# Designing a nanobody against a Shewanella DUF2384 protein

Target, a DUF2384 domain-containing protein from Shewanella: MCDGLELQRVLGLYYSKEEVIYVSSLLISWSSNSQEALNWLNKPIPAFEHMTAIEACEKGLSEHILTYLKQIENGGYA

Starting nanobody binder, numbered sequentially along its chain: DVQLVESGGGLVQAGGSLRLSCAASGFTFGDVLMYWGRQAPGKGREWVSGIDGDGSNTAYASSVKGRFTISRDNAKNTLYLQMNNLKPEDTALYYCVKVEVVSRRELMAGRSYAYWGQGTQVTVSS

Structure prediction before any mutation:
């Protein structure tokens, strides 16, 4: 419960309110819970030179992370 | 099947310019998030610049911002990096990267995948 608020707070540093709702709903839906979604933001992403999503956002790649998530949502295996 | 072939590297004096190209094949180029990375001798790989599928969003590492310009020509399946005001610290093997879309389960488990080419050498003399 509190993890969902922390997830949205962290995402709000980099995304608009609408984007926070979208991204948080995807990550929660794709994981077991808000905590696992939050944990993912801090996992290195090998395909992004091992930057975490947070590190990428700090470097100005928030739109690239968003695009990547949209591509996965739209069925990368479709 | 995925093939990325970089070209345009070479030896250049500090202050000079080079334009790198990455010819892509084996996938639908216009939908794909791509970037340039580089690896200097004895150092780890470094993300340099990225561009989304339609070219509308570009991003740059702070060390190259204002000097490098990433672009793509989706009709020619080619990614570019215009490098201006080159410095000796830009000396590296430059490679283009295609970010692979993985399953939702794989993503959340911390797995991801990318394709890269063999690279093109850029050497900047002082």
């Amino acid at each position: 419960m509190c993890d969902g608020l922390e997830l949205q707070r962290v995402l709000g540093l980099y995304y608009s309110k609408e984007e926070v709702i979208y991204v948080s709903s995807l990550l929660i839906s794709w994981s077991s819970n808000s905590q696992e979604a939050l944990n993912w933001l801090n996992k290195p992403i090998p395909a992004f030179e091992h930057m975490t999503a947070i590190e990428a956002c700090e470097k100005g790649l928030s739109e690239h992370i968003l695009t990547y998530l949209k591509q996965i949502e739209n069925g990368g295996y479709a | 099947d995925v093939q990325l072939v970089e070209s345009g590297g070479g030896l250049v004096q500090a202050g000079g310019s080079l334009r790198l190209s990455c010819a892509a094949s084996g996938f639908t180029f216009g939908d794909v998030l791509m970037y340039w990375g580089r690896q200097a001798p004895g150092k780890g790989r470094e993300w340099v610049s990225g561009i989304d599928g339609d070219g509308s969003n570009t991003a740059y590492a702070s060390s190259v911002k204002g000097r490098f310009t990433i672009s793509r020509d989706n009709a020619k399946n080619t990614l570019y990096l215009q490098m201006n005001n080159l410095k000796p610290e830009d000396t590296a093997l430059y490679y283009c990267v295609k970010v692979e879309v993985v399953s939702r389960r794989e993503l959340m488990a911390g797995r991801s995948y990318a394709y890269w080419g063999q690279g093109t050498q850029v050497t900047v003399s002082s």

All structures and binding outcomes here are computed, and none comes from a measurement.

## CDR3 and the neighboring loops

What do the binder substitutions Ser103 to Thr and Ser112 to Arg mean for target engagement?

Prediction: Probably far weaker engagement, so the starting binder remains the working design. Binder Ser112 rests against target Ala47 and hydrogen-bonds to its backbone. Arginine may be too bulky there, but this candidate cannot be placed reliably.

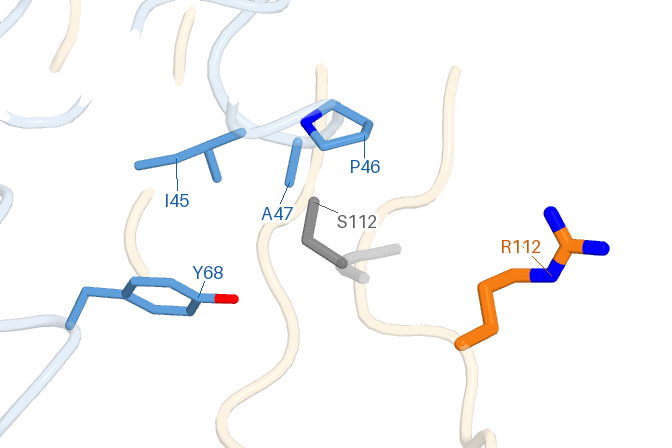
Ser112 to Arg on the earlier pose, with the old side chain gray, the new one orange, and target residues including Pro46 and Ala47 blue. Dashes in these pictures mark polar contacts in a single prediction; some don't hold up in repeat predictions, and the text doesn't count them.

What happens to affinity when Gly50 to Lys and Ser103 to Thr are introduced?

Prediction: Modelled affinity falls sharply, and no dependable complex emerges. Binder Gly50 only grazes target His64, as Ser103 does target Ile72. A long, charged lysine may not fit where glycine does.

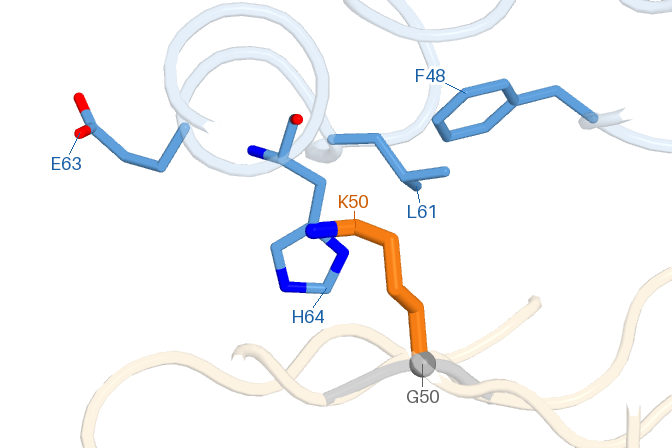
Gly50 to Lys on the earlier pose, near target Phe48 and His64.

If we change Leu107 to Asp, Gly110 to Asp and Ser112 to Asn, do we lose affinity?

Prediction: Yes, expected affinity drops steeply, and the pose becomes uncertain. Binder Leu107 nestles among target Trp30, Trp40, Tyr68 and Ile72, a hydrophobic patch where burying a charge is probably costly.

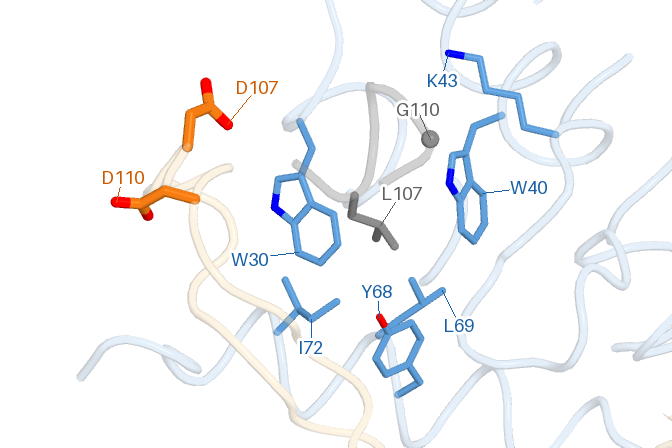
Leu107 to Asp and Gly110 to Asp on the earlier pose, near target Trp30, Trp40 and Lys43.

Were the binder to carry Tyr35 to Phe, Ser103 to Arg and Arg104 to Leu, how would it fare?

Prediction: Likely far worse, without a settled pose. Phenylalanine lacks the hydroxyl that links binder Tyr35 to target Glu49 and the Ala47 backbone. Nor can leucine reproduce the hydrogen bond from binder Arg104 to the target's Glu73 backbone.

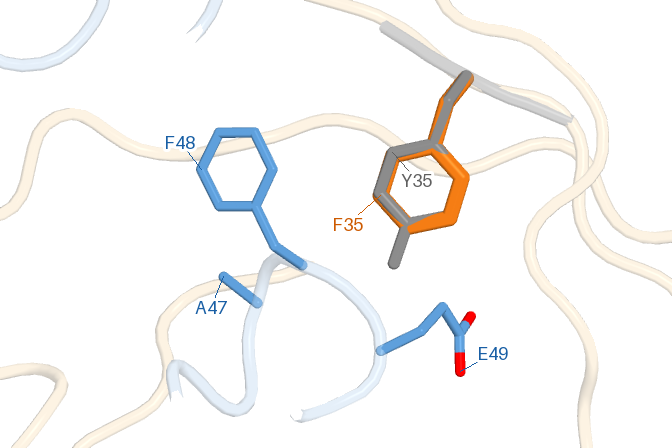
Tyr35 to Phe on the earlier pose, near target Ala47, Phe48 and Glu49.

Following Ile51 to Met, Ser103 to Trp and Met108 to Leu, how does the candidate compare with the working design?

Prediction: It is expected to bind far worse, and its placement is unclear. Of these binder residues, only Met108 has substantial contacts, against target Leu27, Trp30 and Trp40. Branched leucine may fit less well than flexible methionine.

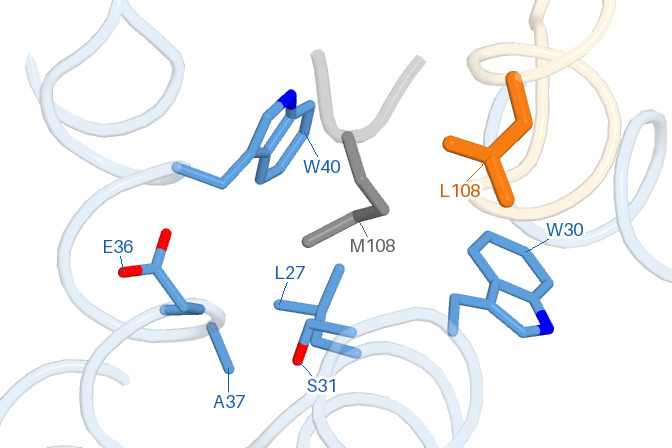
Met108 to Leu on the earlier pose, near target Leu27, Trp30 and Trp40.

## Around target Ala47 and His64

Does changing Asp52 to Thr and Ser112 to Gly weaken the interaction?

Prediction: No, the modelled interaction tightens, and both substitutions enter the working design. Binder Thr52 lies against target His64, which aspartate only brushed, and binder Asn57 gains packing and a hydrogen bond there. Gly112 gives up serine's bond to the target's Ala47 backbone, so the gains around His64 may outweigh that loss.

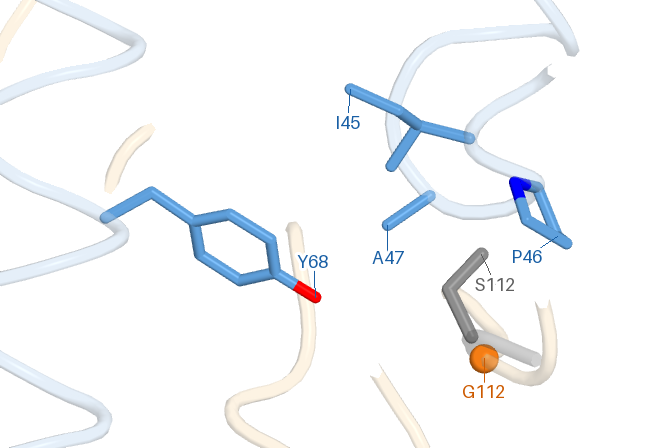
Ser112 to Gly near target Pro46 and Ala47.

How do Val32 to Ala, Asn57 to Ile and Arg111 to Leu affect engagement?

Prediction: Probably weaker engagement. Binder Ile57 keeps a backbone bond to target His64 but loses asparagine's side-chain hydrogen bonds to target Glu63 and His64. This is the likeliest cause, since the other two positions hardly reach the target.

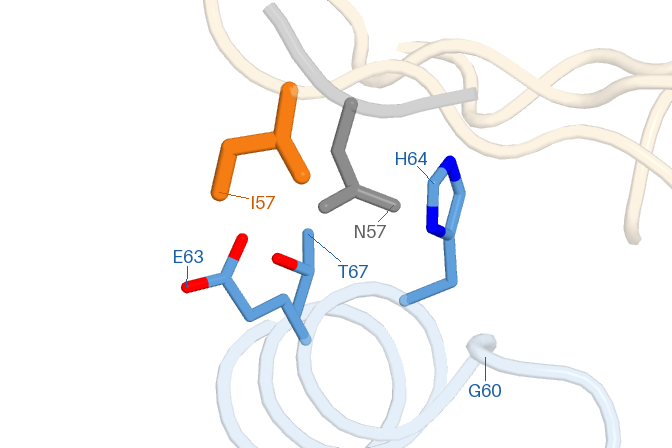
Asn57 to Ile near target Glu63 and His64.

What happens to affinity with Tyr35 to Asp and Leu107 to Ser?

Prediction: Computed affinity falls greatly, leaving no trustworthy pose. Binder Asp35 might repel target Glu49, while small, polar Ser107 probably cannot replace leucine among the target's aromatic rings.

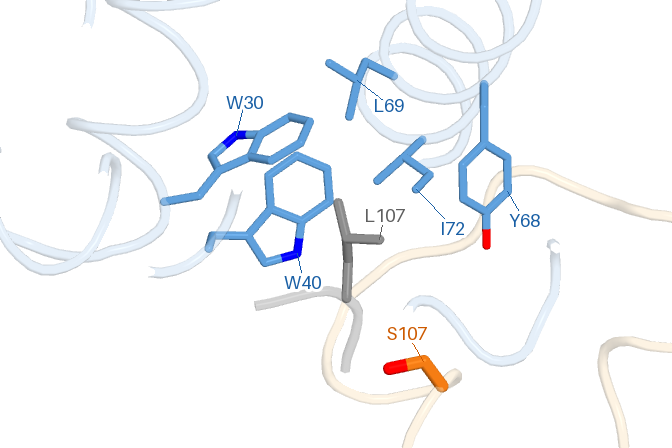
Leu107 to Ser on the earlier pose, near target Trp30, Trp40 and Tyr68.

If we change Tyr35 to Trp, Val102 to Ile and Tyr113 to Ser, do we lose affinity?

Prediction: No, predicted affinity rises, and all three are carried forward. The pose shifts as binder Trp35 trades tyrosine's hydrogen bonds for packing against target Ala47, Phe48 and His64. Binder Ile102 now presses on target Ile72, while Ser113 stays peripheral. Better nonpolar contact plausibly explains the gain.

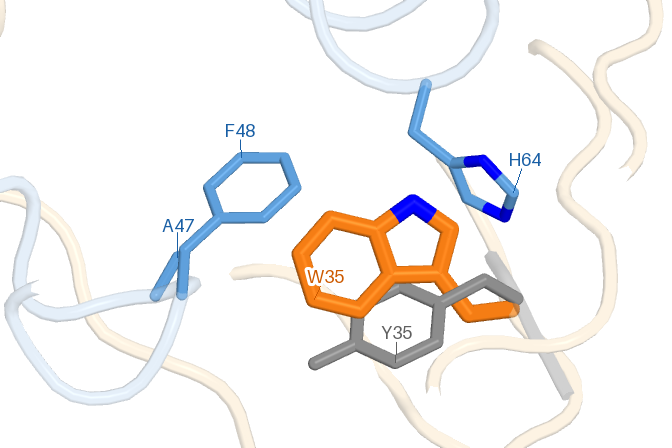
Tyr35 to Trp near target Ala47, Phe48 and His64, with the old binder overlaid on the new pose.

Were the binder to carry Trp35 to Tyr, Met108 to Phe and Gly112 to Ser, how would it fare?

Prediction: Likely far worse than the working design. Binder Tyr35 and Ser112 recover their old hydrogen bonds, and Phe108 meets target Leu27, Trp30, Ser31 and Trp40. However, the pose moves, and position 108 loses its backbone bond to target Lys43. The rigid ring, the reversions or both could be responsible.

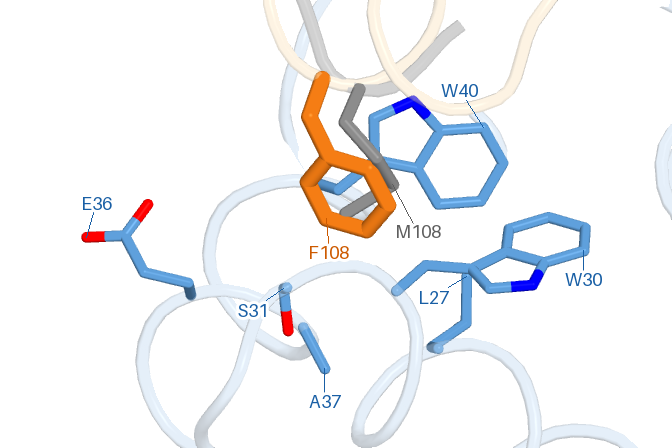
Met108 to Phe near target Leu27, Trp30 and Trp40.

## The target helix around Thr67 and Gln71

Following Leu33 to Thr and Ala59 to Thr, how does binding compare?

Prediction: The candidate is expected to bind far worse. Binder Thr33 gains a hydrogen bond to target Gln71 but loses leucine's contact with target Tyr68. Binder Thr59 keeps target Glu63 while losing His64 and Thr67. Hydrogen bonds from binder Gly53 and Asn57 also disappear, suggesting poorer seating along the helix.

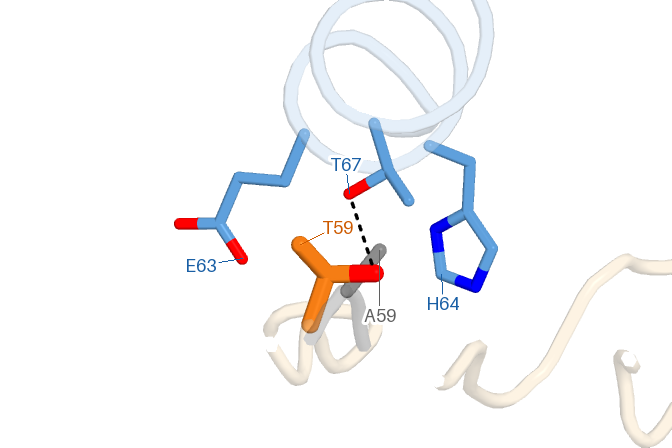
Ala59 to Thr near target Glu63, His64 and Thr67.

Does combining Thr52 to Arg, Ala59 to Thr and Val99 to Phe weaken the interaction?

Prediction: Yes, the modelled interaction weakens greatly. Binder Arg52 reaches target Thr67, and Phe99 adds contact with target Ala47 and Phe48. Yet binder Thr59 again misses target Thr67, and Asn57 loses its bond to target Lys70. Added bulk may disturb the neighboring contacts.

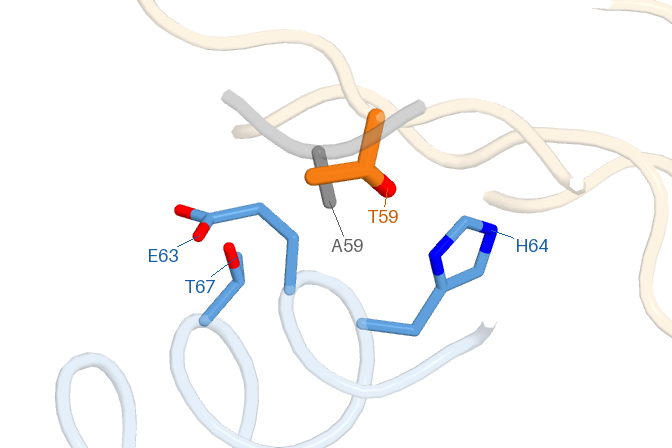
Ala59 to Thr beside target Glu63, His64 and Thr67.

## CDR3 along target Trp40 to Ala47

What follows for engagement from Asn57 to Asp and Met108 to Ala?

Prediction: Probably far weaker engagement, with no reliable placement. Binder Asp57 could in principle pair with target Lys70, so suspicion falls on Ala108, which is likely too short to cover target Trp30 and Trp40.

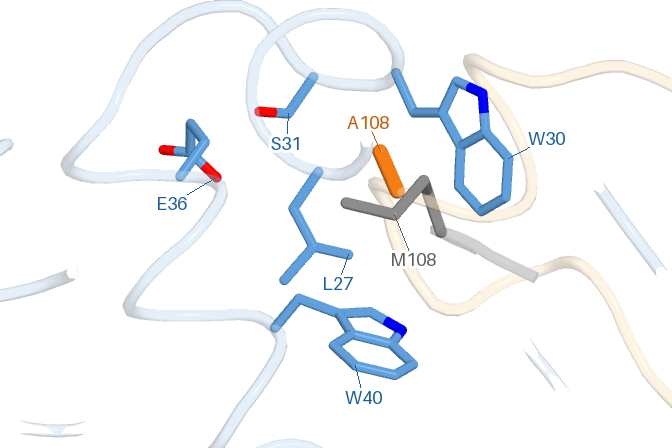
Met108 to Ala near target Leu27, Trp30 and Trp40.

What happens to affinity when Leu33 to Gly and Gly112 to Phe are introduced?

Prediction: Expected affinity falls sharply, and the arrangement is unresolved. Binder Gly33 has no side chain to lay against target Tyr68 and Gln71, while Phe112 may crowd target Pro46 and Ala47.

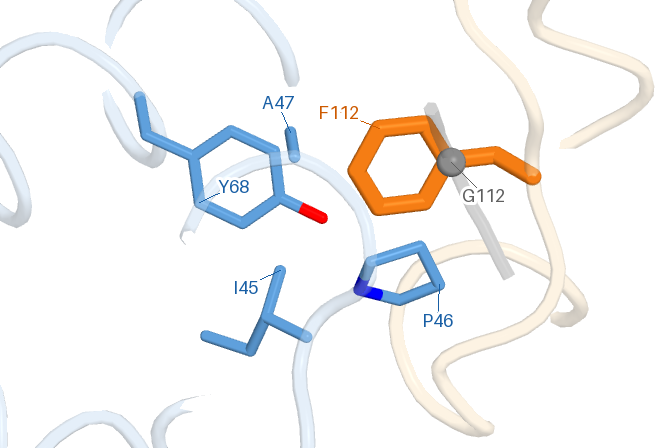
Gly112 to Phe near target Pro46, Ala47 and Tyr68.

If we change Val99 to Thr, Gly110 to Ala and Ser113 to Gly, do we lose affinity?

Prediction: Yes, computed affinity falls. Binder Thr99 loses valine's contact with target Tyr68 despite its similar shape, suggesting that this position needs a nonpolar surface. The other two positions only skim the target, before and after.

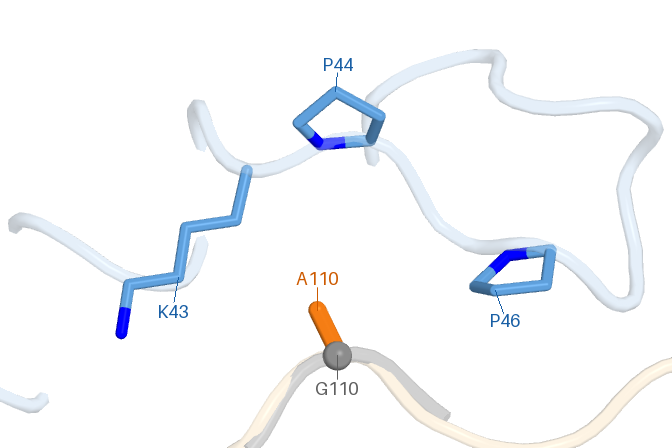
Gly110 to Ala near target Lys43, Pro44 and Pro46.

## CDR2 and CDR3 across the target helix

Were the binder to carry Ala59 to Val, Val99 to Ile and Arg104 to Gly, how would it fare?

Prediction: Likely better, and all three join the working design. Binder Val59 retains target Glu63, His64 and Thr67, unlike the similarly sized but polar threonine. Binder Ile99 keeps target Tyr68 and adds Ala47. Gly104 surrenders arginine's packing with target Trp30 and Tyr77, which appears dispensable in this combination.

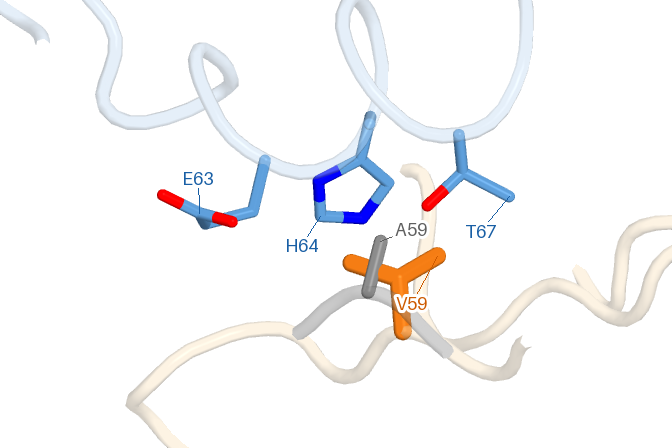
Ala59 to Val near target Glu63, His64 and Thr67.

Following Thr52 to Phe, Asn57 to Asp and Ser113 to Asp, how does the candidate compare?

Prediction: It is expected to bind worse. Binder Phe52 spreads over target Thr67, Lys70, Gln71 and Tyr77, and Asp57 forms a salt bridge with that lysine. Against these gains, binder Gly53 loses its backbone bond to target Gln71, and Ile99 leaves target Ala47. The contacts do not clearly explain the decline.

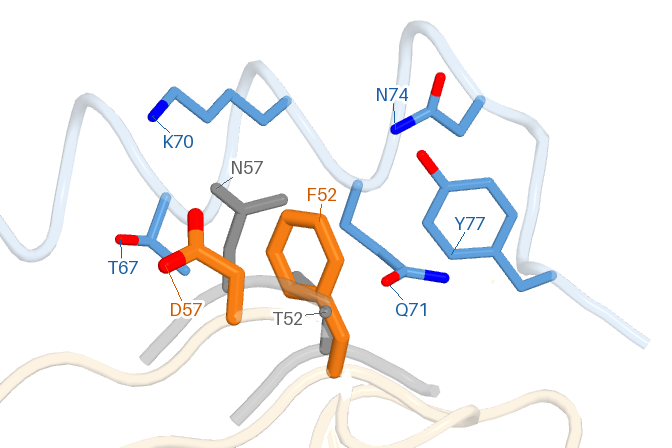
Thr52 to Phe and Asn57 to Asp near target Thr67, Lys70, Gln71 and Tyr77.

Does changing Asn57 to Tyr, Arg111 to Thr and Ala114 to Leu weaken the interaction?

Prediction: No, the modelled interaction is essentially unaffected, and the working design stays unchanged. Binder Tyr57 replaces a hydrogen bond to target Lys70 with packing, perhaps an even trade. Leu114 touches target Ala47 as alanine did.

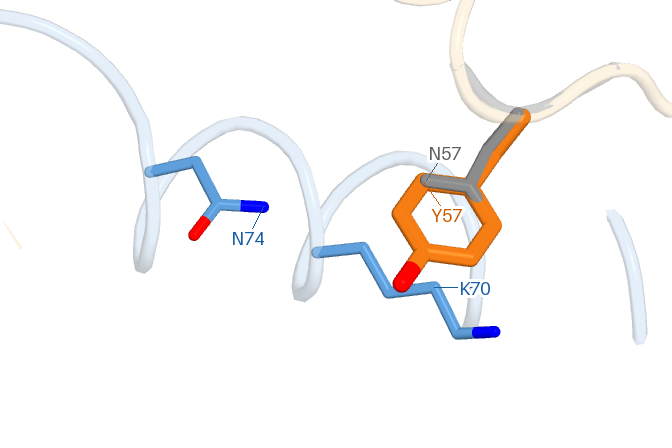
Asn57 to Tyr near target Lys70 and Asn74.

What do Asn57 to Asp, Ile99 to Leu and Arg111 to Gly mean for engagement?

Prediction: Probably little change, and the substitutions are not kept. Binder Leu99 preserves contact with target Ala47 and Tyr68, while Gly111 remains marginal. The salt bridge from binder Asp57 to target Lys70 brings no evident net benefit.

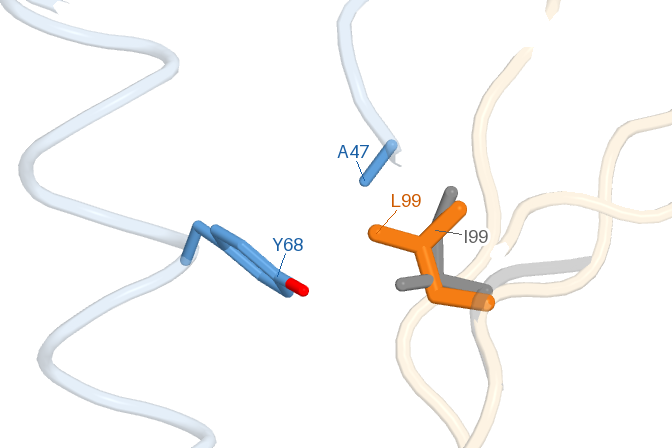
Ile99 to Leu near target Ala47 and Tyr68.

## The whole interface

The best design overall carries Tyr35 to Trp, Asp52 to Thr, Ala59 to Val, Val99 to Ile, Val102 to Ile, Arg104 to Gly, Ser112 to Gly and Tyr113 to Ser. It is predicted to bind far better than the starting nanobody, with a confidently modelled interface.

Its sequence: DVQLVESGGGLVQAGGSLRLSCAASGFTFGDVLMWWGRQAPGKGREWVSGITGDGSNTVYASSVKGRFTISRDNAKNTLYLQMNNLKPEDTALYYCVKIEVISGRELMAGRGSAYWGQGTQVTVSS

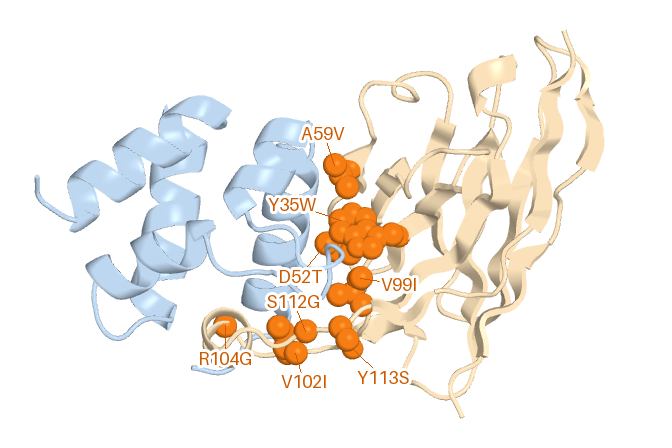
The final complex, with the target pale blue, the binder pale orange, and side chains that differ from the start as orange spheres.

The predictions favor hydrophobic coverage of the target's aromatic residues. Binder Leu107 and flexible Met108 cover target Trp30 and Trp40, while binder Trp35 and Trp47 meet target Phe48. Medium aliphatic side chains at binder positions 33, 59, 99 and 102 suit the target helix from Glu63 to Ile72.

Polar contacts complete the modelled fit. Binder Arg45 pairs with target Glu49, the backbones of binder Asp31 and Gly53 bond to target Gln71, and binder Gly112 bonds backbone to backbone with target Ala47. Threonine is favored at binder position 52, while position 57 accepts Asn, Asp or Tyr beside target Lys70.

Because every candidate combines substitutions, these preferences are inferences. The predictions favor keeping Met108 and avoiding polar side chains at binder positions 59, 99 and 107, smaller ones at 33, and bulky ones at 52 and 112.